# Changes to a minibinder against a NADAR family protein

The target is a NADAR family protein, possibly a single domain of it.

Target sequence: MTEEIRFYRAVGPYGFLSNLYRQPLFFEGRFFRSAEDAYQYGKPRKTEVADWLVAAPSPHLCAAAAHALFAFDVRPDWNQIKLERMRQVLRAKFTQHRELKLSLLQTGDARLIEESATDAFWGIGKTRKGKNMLGVLLMEIRQELREEKDGR

Starting binder sequence: SARERARRAARELKALRRRMSEADPLEKYAEASRLLVEGFGEDDEDVDPLEVLDELGLDDVEPYRR

Folding the sequences together gives this model.
Amino acid sequence: MTEEIRFYRAVGPYGFLSNLYRQPLFFEGRFFRSAEDAYQYGKPRKTEVADWLVAAPSPHLCAAAAHALFAFDVRPDWNQIKLERMRQVLRAKFTQHRELKLSLLQTGDARLIEESATDAFWGIGKTRKGKNMLGVLLMEIRQELREEKDGR
Amino acid sequence: SARERARRAARELKALRRRMSEADPLEKYAEASRLLVEGFGEDDEDVDPLEVLDELGLDDVEPYRR
């Protein structure tokens, strides 16, 4: 029987799995206060708009600010690159912070599920049949880290 | 209530986004920042802003959600 870990909020024992978890990470030559900020920073065409997103007072407001972007401010290929960007951001998050790396490894072989009611791509969505791509990426990174630990 | 404040801010944000096709983008984003902070607060997630925005039809630009 496969254990499931459901997460959404950036609090509690599994809050570290949320993109909104406040853990500074270095990515693309600068620090971001969270994986959410690092991810969203790549979405606008213009640096000044990207700077506006991450100037939001918190990671959750950064995510909300993305809903205020006009279509013309979003890079036209965002949908094609967003999965790989998220992968690289998450890899940075979990390789740069030993405690987060160990916490992720401690989830063992459990399925990791983002229980978002509004996002059927990153989470499971309202119908709970969404792609859960955030969980998929986290499980893939967990496996990569496990293999590095074993080869060290 | 916190959810009522969030809904009011989301409605204003939707109206702002609709009005500003020819306005200075920096002015519109500054107003959006004020609405977000007033409606959702700066730190806590007692009210999930993405859920409220989705409820009111202020989706991210499709297919560019979250």

All structures and effects here are computed, so each outcome reflects a predicted interface rather than a laboratory measurement.

## 1. Leu56→Val

Leu56, in the binder's third helix, has no lasting contact with the target. With valine there, the modelled interface improves, and this design becomes the parent.

Val56 makes no contact either. Elsewhere, binder Glu62 settles against target Trp78, while binder Leu36 leaves target Ala64. Any benefit from the smaller side chain is presumably indirect.

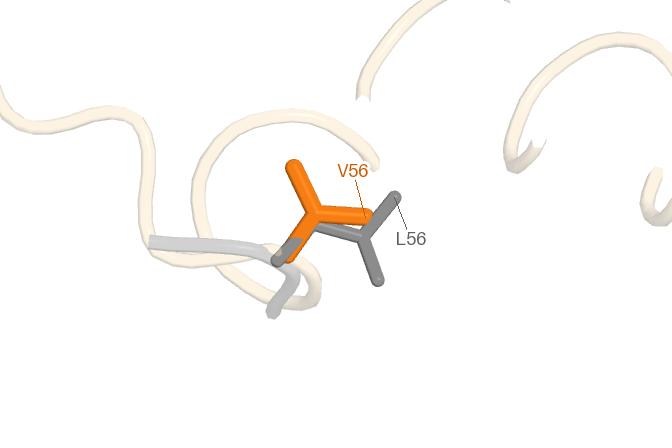
Leu56→Val, with the old side chain gray and the new one orange; target residues, blue in close-ups, are too distant to appear here. In every panel, a dashed line is a polar contact in that particular model; the discussion ignores those that don't recur across predictions.

## 2. Pro63→Gln

Pro63, in the binder's C-terminal loop, only grazes target Asn79. The glutamine variant ranks about level with the parent, which stays.

Gln63 finds no steady partner, suggesting that neither side chain contributes much to the interface.

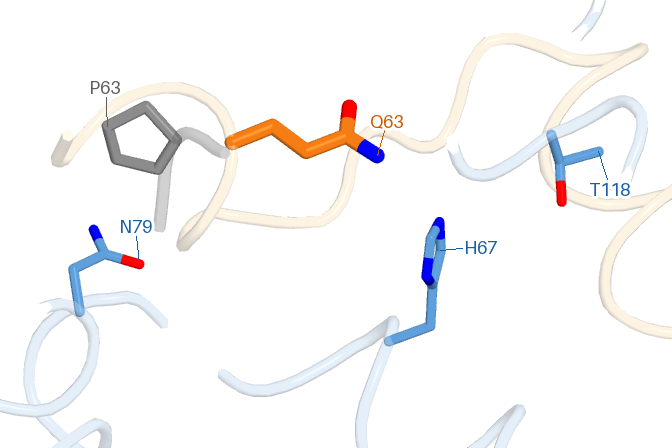
Pro63→Gln, with target His67, Asn79 and Thr118.

## 3. Arg17→Lys

Arg17, in the binder's first helix, hydrogen-bonds to the backbone of target His67 and Leu69 and lies against target Ala68 and Phe70. Lysine outperforms it in silico and is carried forward.

Lys17 keeps only the His67 backbone bond, but binder Asp59 and Glu62 gain hydrogen bonds to target His67 and the Ala71 backbone, respectively. The slimmer side chain may still satisfy a backbone carbonyl while letting the binder's tail settle nearby.

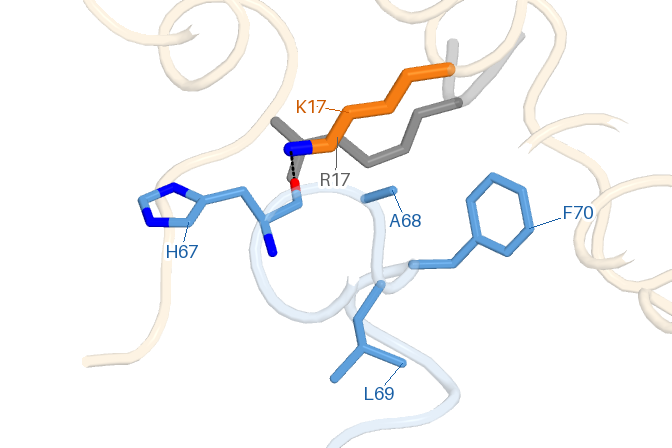
Arg17→Lys, with target His67, Ala68, Leu69 and Phe70.

## 4. Leu13→Tyr and Pro49→Tyr

Binder Leu13, in the first helix, brushes target Ala68, while Pro49, in the third, rests on target His60 and Ala64. The predicted effect of the paired tyrosines is negative, and both are dropped.

Tyr13 presses on Ala68, and Tyr49 extends proline's contacts to target Ala63 and His67. However, binder Lys17 loses its backbone partner. Bulky rings may hold the binder off this alanine-rich target helix, though neither change can be blamed alone.

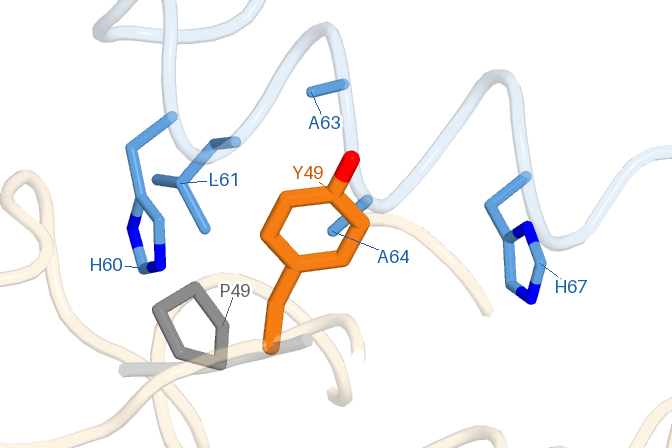
Pro49→Tyr, with target His60, Leu61, Ala63, Ala64 and His67.

## 5. Asp54→Leu

In the binder's third helix, Asp54 sits against target Thr118. The leucine variant ranks lower and is set aside.

Leu54 still meets Thr118, but binder Tyr64 loses its hydrogen bond to target Gln40 and its packing against target Ala66 and His67. A hydrophobic group may suit this polar spot poorly and unsettle the binder's tail.

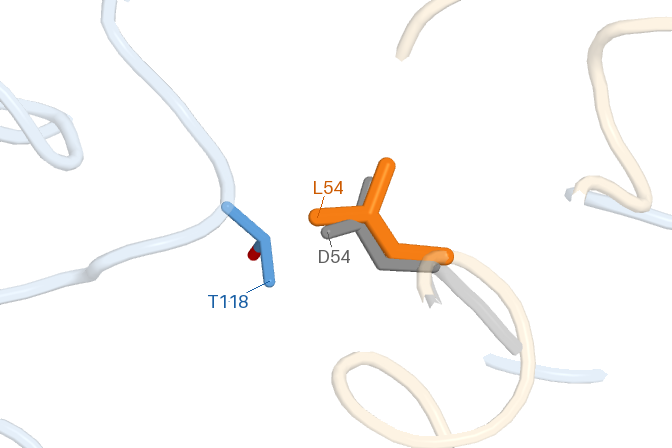
Asp54→Leu, with target Thr118.

## 6. Ala32→Leu and Leu53→Ile

Ala32, in the binder's second helix, skims target Trp52, and Leu53, in the third, contacts target Ala64. With both replaced, the modelled interface deteriorates sharply, so the parent stays.

Leu32 leans on Trp52, and Ile53 adds target His67. Meanwhile, binder Lys17 trades the His67 backbone for that of target Ala68 and Leu69. Extra bulk at 32 or β-branching at 53 could shift the helices, but this trial cannot separate the two.

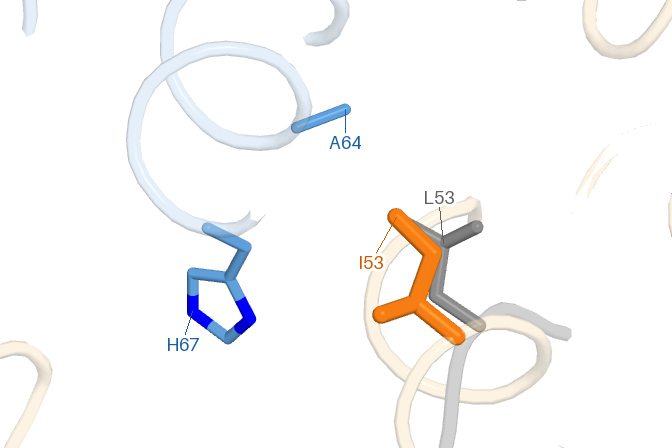
Leu53→Ile, with target Ala64 and His67.

## 7. Ser33→Ala

Ser33, in the binder's second helix, hydrogen-bonds to target Trp52. Alanine leaves the ranking essentially unchanged and is not adopted.

Ala33 lacks the hydroxyl and only brushes the tryptophan. The bond appears dispensable, or is offset by new contacts between binder Lys17 and target Ala68 and Leu69.

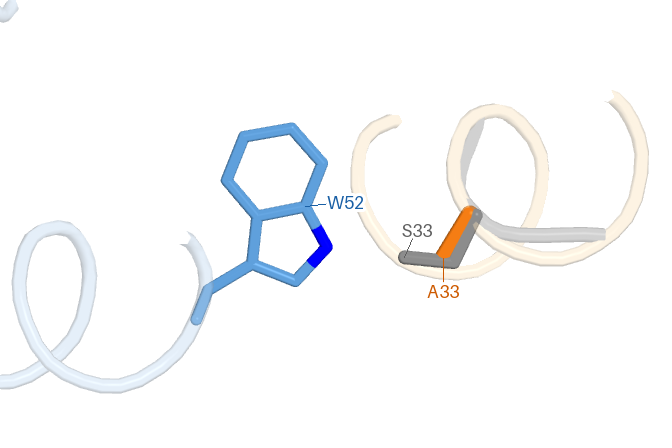
Ser33→Ala, with target Trp52.

## 8. Glu51→Asp

Glu51, in the binder's third helix, makes glancing contact with target Thr118. The predicted effect of aspartate is neutral, and the parent stays.

The shorter acid keeps the charge but no longer reaches the target, so that contact probably matters little.

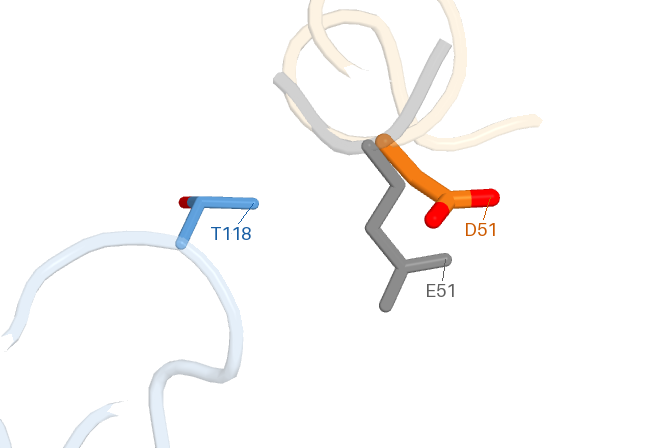
Glu51→Asp, with target Thr118.

## 9. Lys17→His

Binder Lys17 donates a hydrogen bond to the backbone of target His67. Histidine underperforms by a wide margin in silico, and lysine is retained.

His17 bonds to the target's Leu69 backbone instead and lies against target Ala68 and Phe70. Binder Tyr64 also loses target Gln40 and Ala66. Lysine and arginine both reach the His67 backbone, which a shorter, mostly uncharged ring probably cannot do.

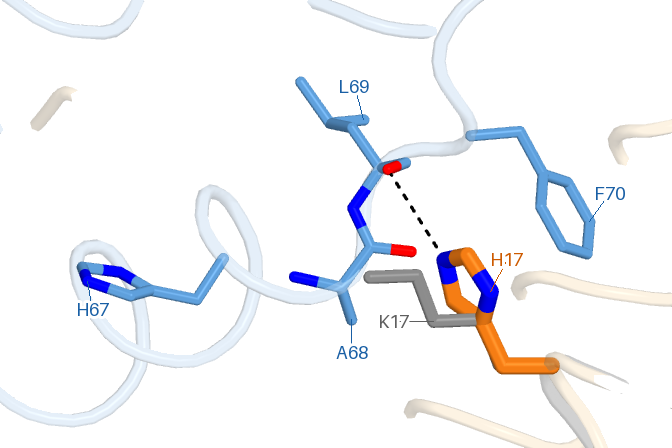
Lys17→His, with target His67, Ala68, Leu69 and Phe70.

## 10. Lys28→Gln and Asp46→Glu

Neither Lys28, in the binder's second helix, nor Asp46, in the following loop, has a steady target contact. Together the changes have a positive predicted effect, and both enter the parent.

Gln28 just reaches target Phe70, while Glu46 remains free. These contacts do not explain the gain, and neither change can be credited alone.

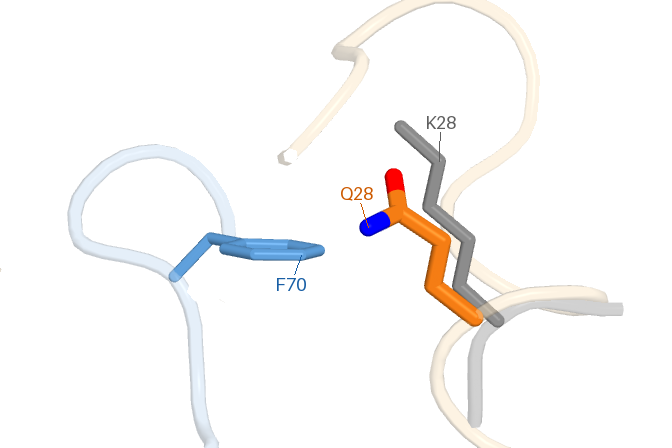
Lys28→Gln, with target Phe70.

## 11. Pro25→Phe and Gln28→Phe

In the binder's second helix, Pro25 rests on target Phe70 and Gln28 grazes it. The double phenylalanine variant ranks far lower and is discarded.

Phe28 meets Phe70, but Phe25 only skims target Lys46, Val49, Phe72 and Asp73. Binder Met20 loses Phe70, and Lys17 again leaves the target's His67 backbone. Crowding by the rings, or the loss of proline's rigidity, may disturb the fit.

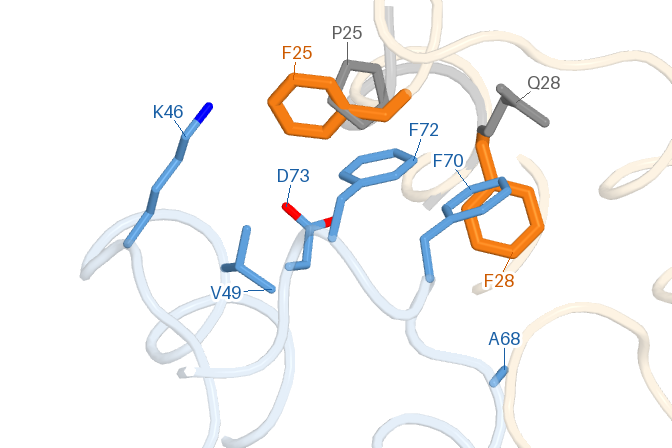
Pro25→Phe and Gln28→Phe, with target Lys46, Val49, Ala68, Phe70, Phe72 and Asp73.

## 12. Glu42→Leu

Glu42, in the loop after the binder's second helix, lies against target Pro57, and its backbone hydrogen-bonds to target Ser58. The modelled interface deteriorates with leucine, so glutamate stays.

Leu42 keeps the Pro57 contact but loses the Ser58 bond. Since that bond uses the binder's main chain, the hydrophobic side chain probably acts by shifting the loop.

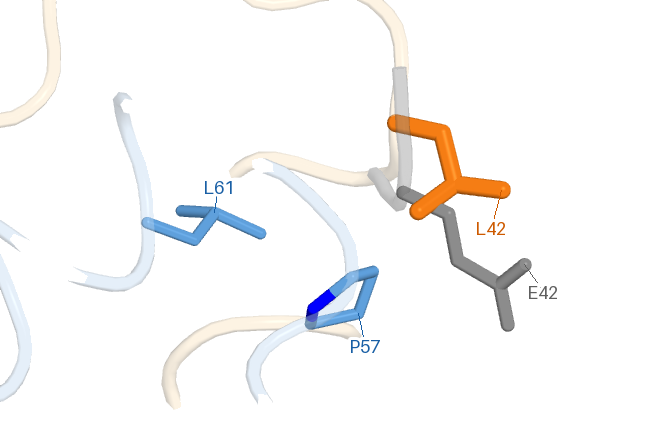
Glu42→Leu, with target Pro57 and Leu61.

## 13. Tyr29→Ile

Tyr29, in the binder's second helix, nestles among target Val49, Trp52, Leu69, Phe70 and Asp73. It hydrogen-bonds to Asp73 and the Phe70 backbone, and through its own backbone to Trp52. Isoleucine has a strongly negative predicted effect and is not kept.

Ile29 touches only Val49 and Trp52, and the hydrogen bonds vanish. The site appears to need both a long aromatic side chain and a polar tip.

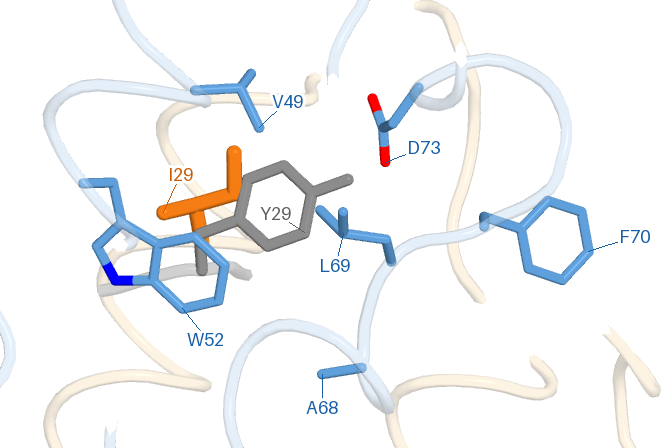
Tyr29→Ile, with target Val49, Trp52, Ala68, Leu69, Phe70 and Asp73.

## 14. Leu53→Phe

Binder Leu53 sits against target Ala64. Phenylalanine performs about equally in silico, leaving the parent in place.

Phe53 adds target His67, while binder Leu50 moves from target Ala63 and Ala64 to His67. The ring seems to be accommodated, with gains and losses cancelling.

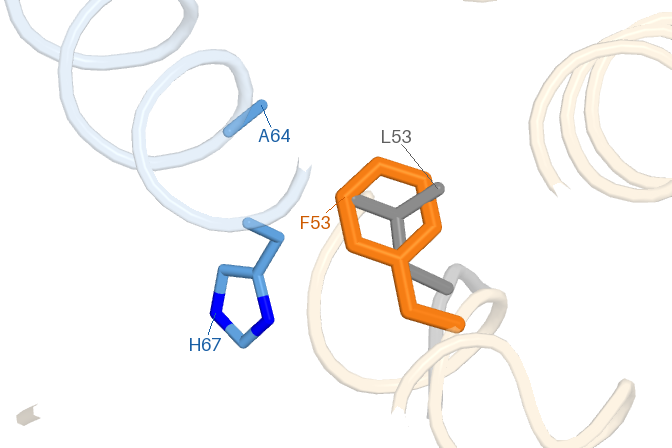
Leu53→Phe, with target Ala64 and His67.

## 15. Ser21→Arg

Ser21, in the loop after the binder's first helix, has no lasting target contact. With arginine, the design underperforms the parent in silico and is dropped.

Arg21 merely grazes target Phe72, and binder Asp44 gains a hydrogen bond to target His60. The contacts do not account for the decline.

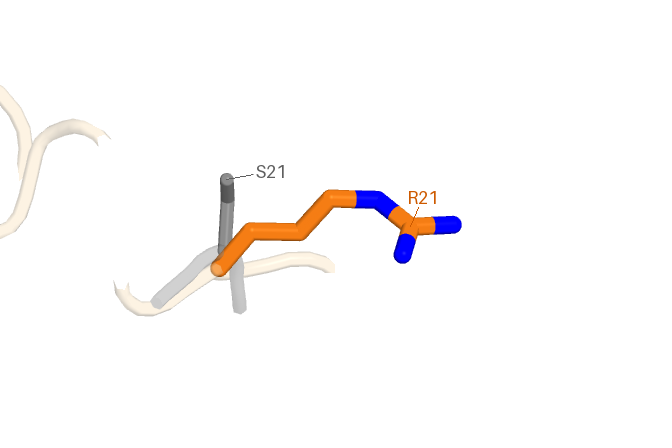
Ser21→Arg, with no target residue close enough to be drawn.

## 16. Glu22→Gln

Glu22, in the same binder loop, lightly touches target Phe72. Glutamine makes no appreciable difference to the ranking and is not carried forward.

Gln22 sits more firmly against the ring, but neither this contact nor the lost charge seems to matter much.

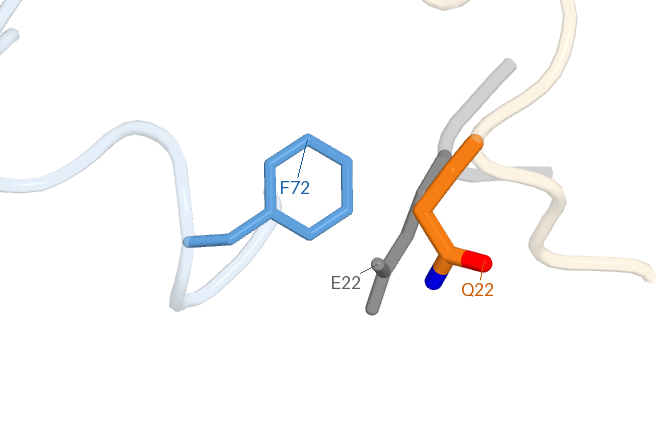
Glu22→Gln, with target Phe72.

## Final design

The best design comes from trial 10 and carries Arg17→Lys, Lys28→Gln, Asp46→Glu and Leu56→Val. It ranks far higher than the starting design, and its interface is predicted with confidence.

Final binder sequence: SARERARRAARELKALKRRMSEADPLEQYAEASRLLVEGFGEDDEEVDPLEVLDEVGLDDVEPYRR

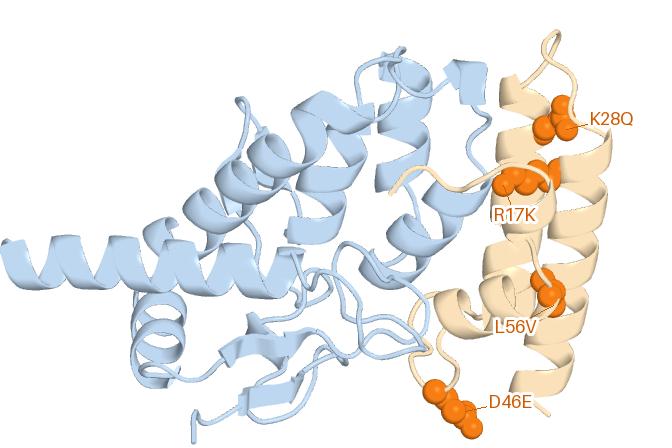
The final complex, with the target pale blue, the binder pale orange and the changed side chains as orange spheres.

## What the predictions favor

The predictions favor tyrosine at binder position 29, filling the site between target Trp52 and Asp73. At 17 they favor a long, positively charged donor for the target's His67 backbone, with lysine ahead of arginine.

Binder Leu36, Pro49, Leu50 and Leu53 cover the target helix around Ala64, and position 53 also tolerates phenylalanine. Binder Met20 and Pro25 cover target Phe70. In the tail, Asp59, Glu62, Tyr64 and Arg66 add polar contacts, including a salt bridge from Arg66 to target Asp119, though these tail residues are not varied here.

The predictions also prefer the acids at binder positions 42 and 54 to leucine, and support Val56 and the Gln28/Glu46 pair for reasons the contacts leave unclear. Positions 22, 33, 51 and 63 tolerate the changes tried.

Changes to avoid in the binder are histidine at 17, arginine at 21, isoleucine at 29, the aromatic pairs at 13/49 and 25/28, and Leu32 combined with Ile53. On this surface, a side chain that touches more of the target often gives no better a predicted interface.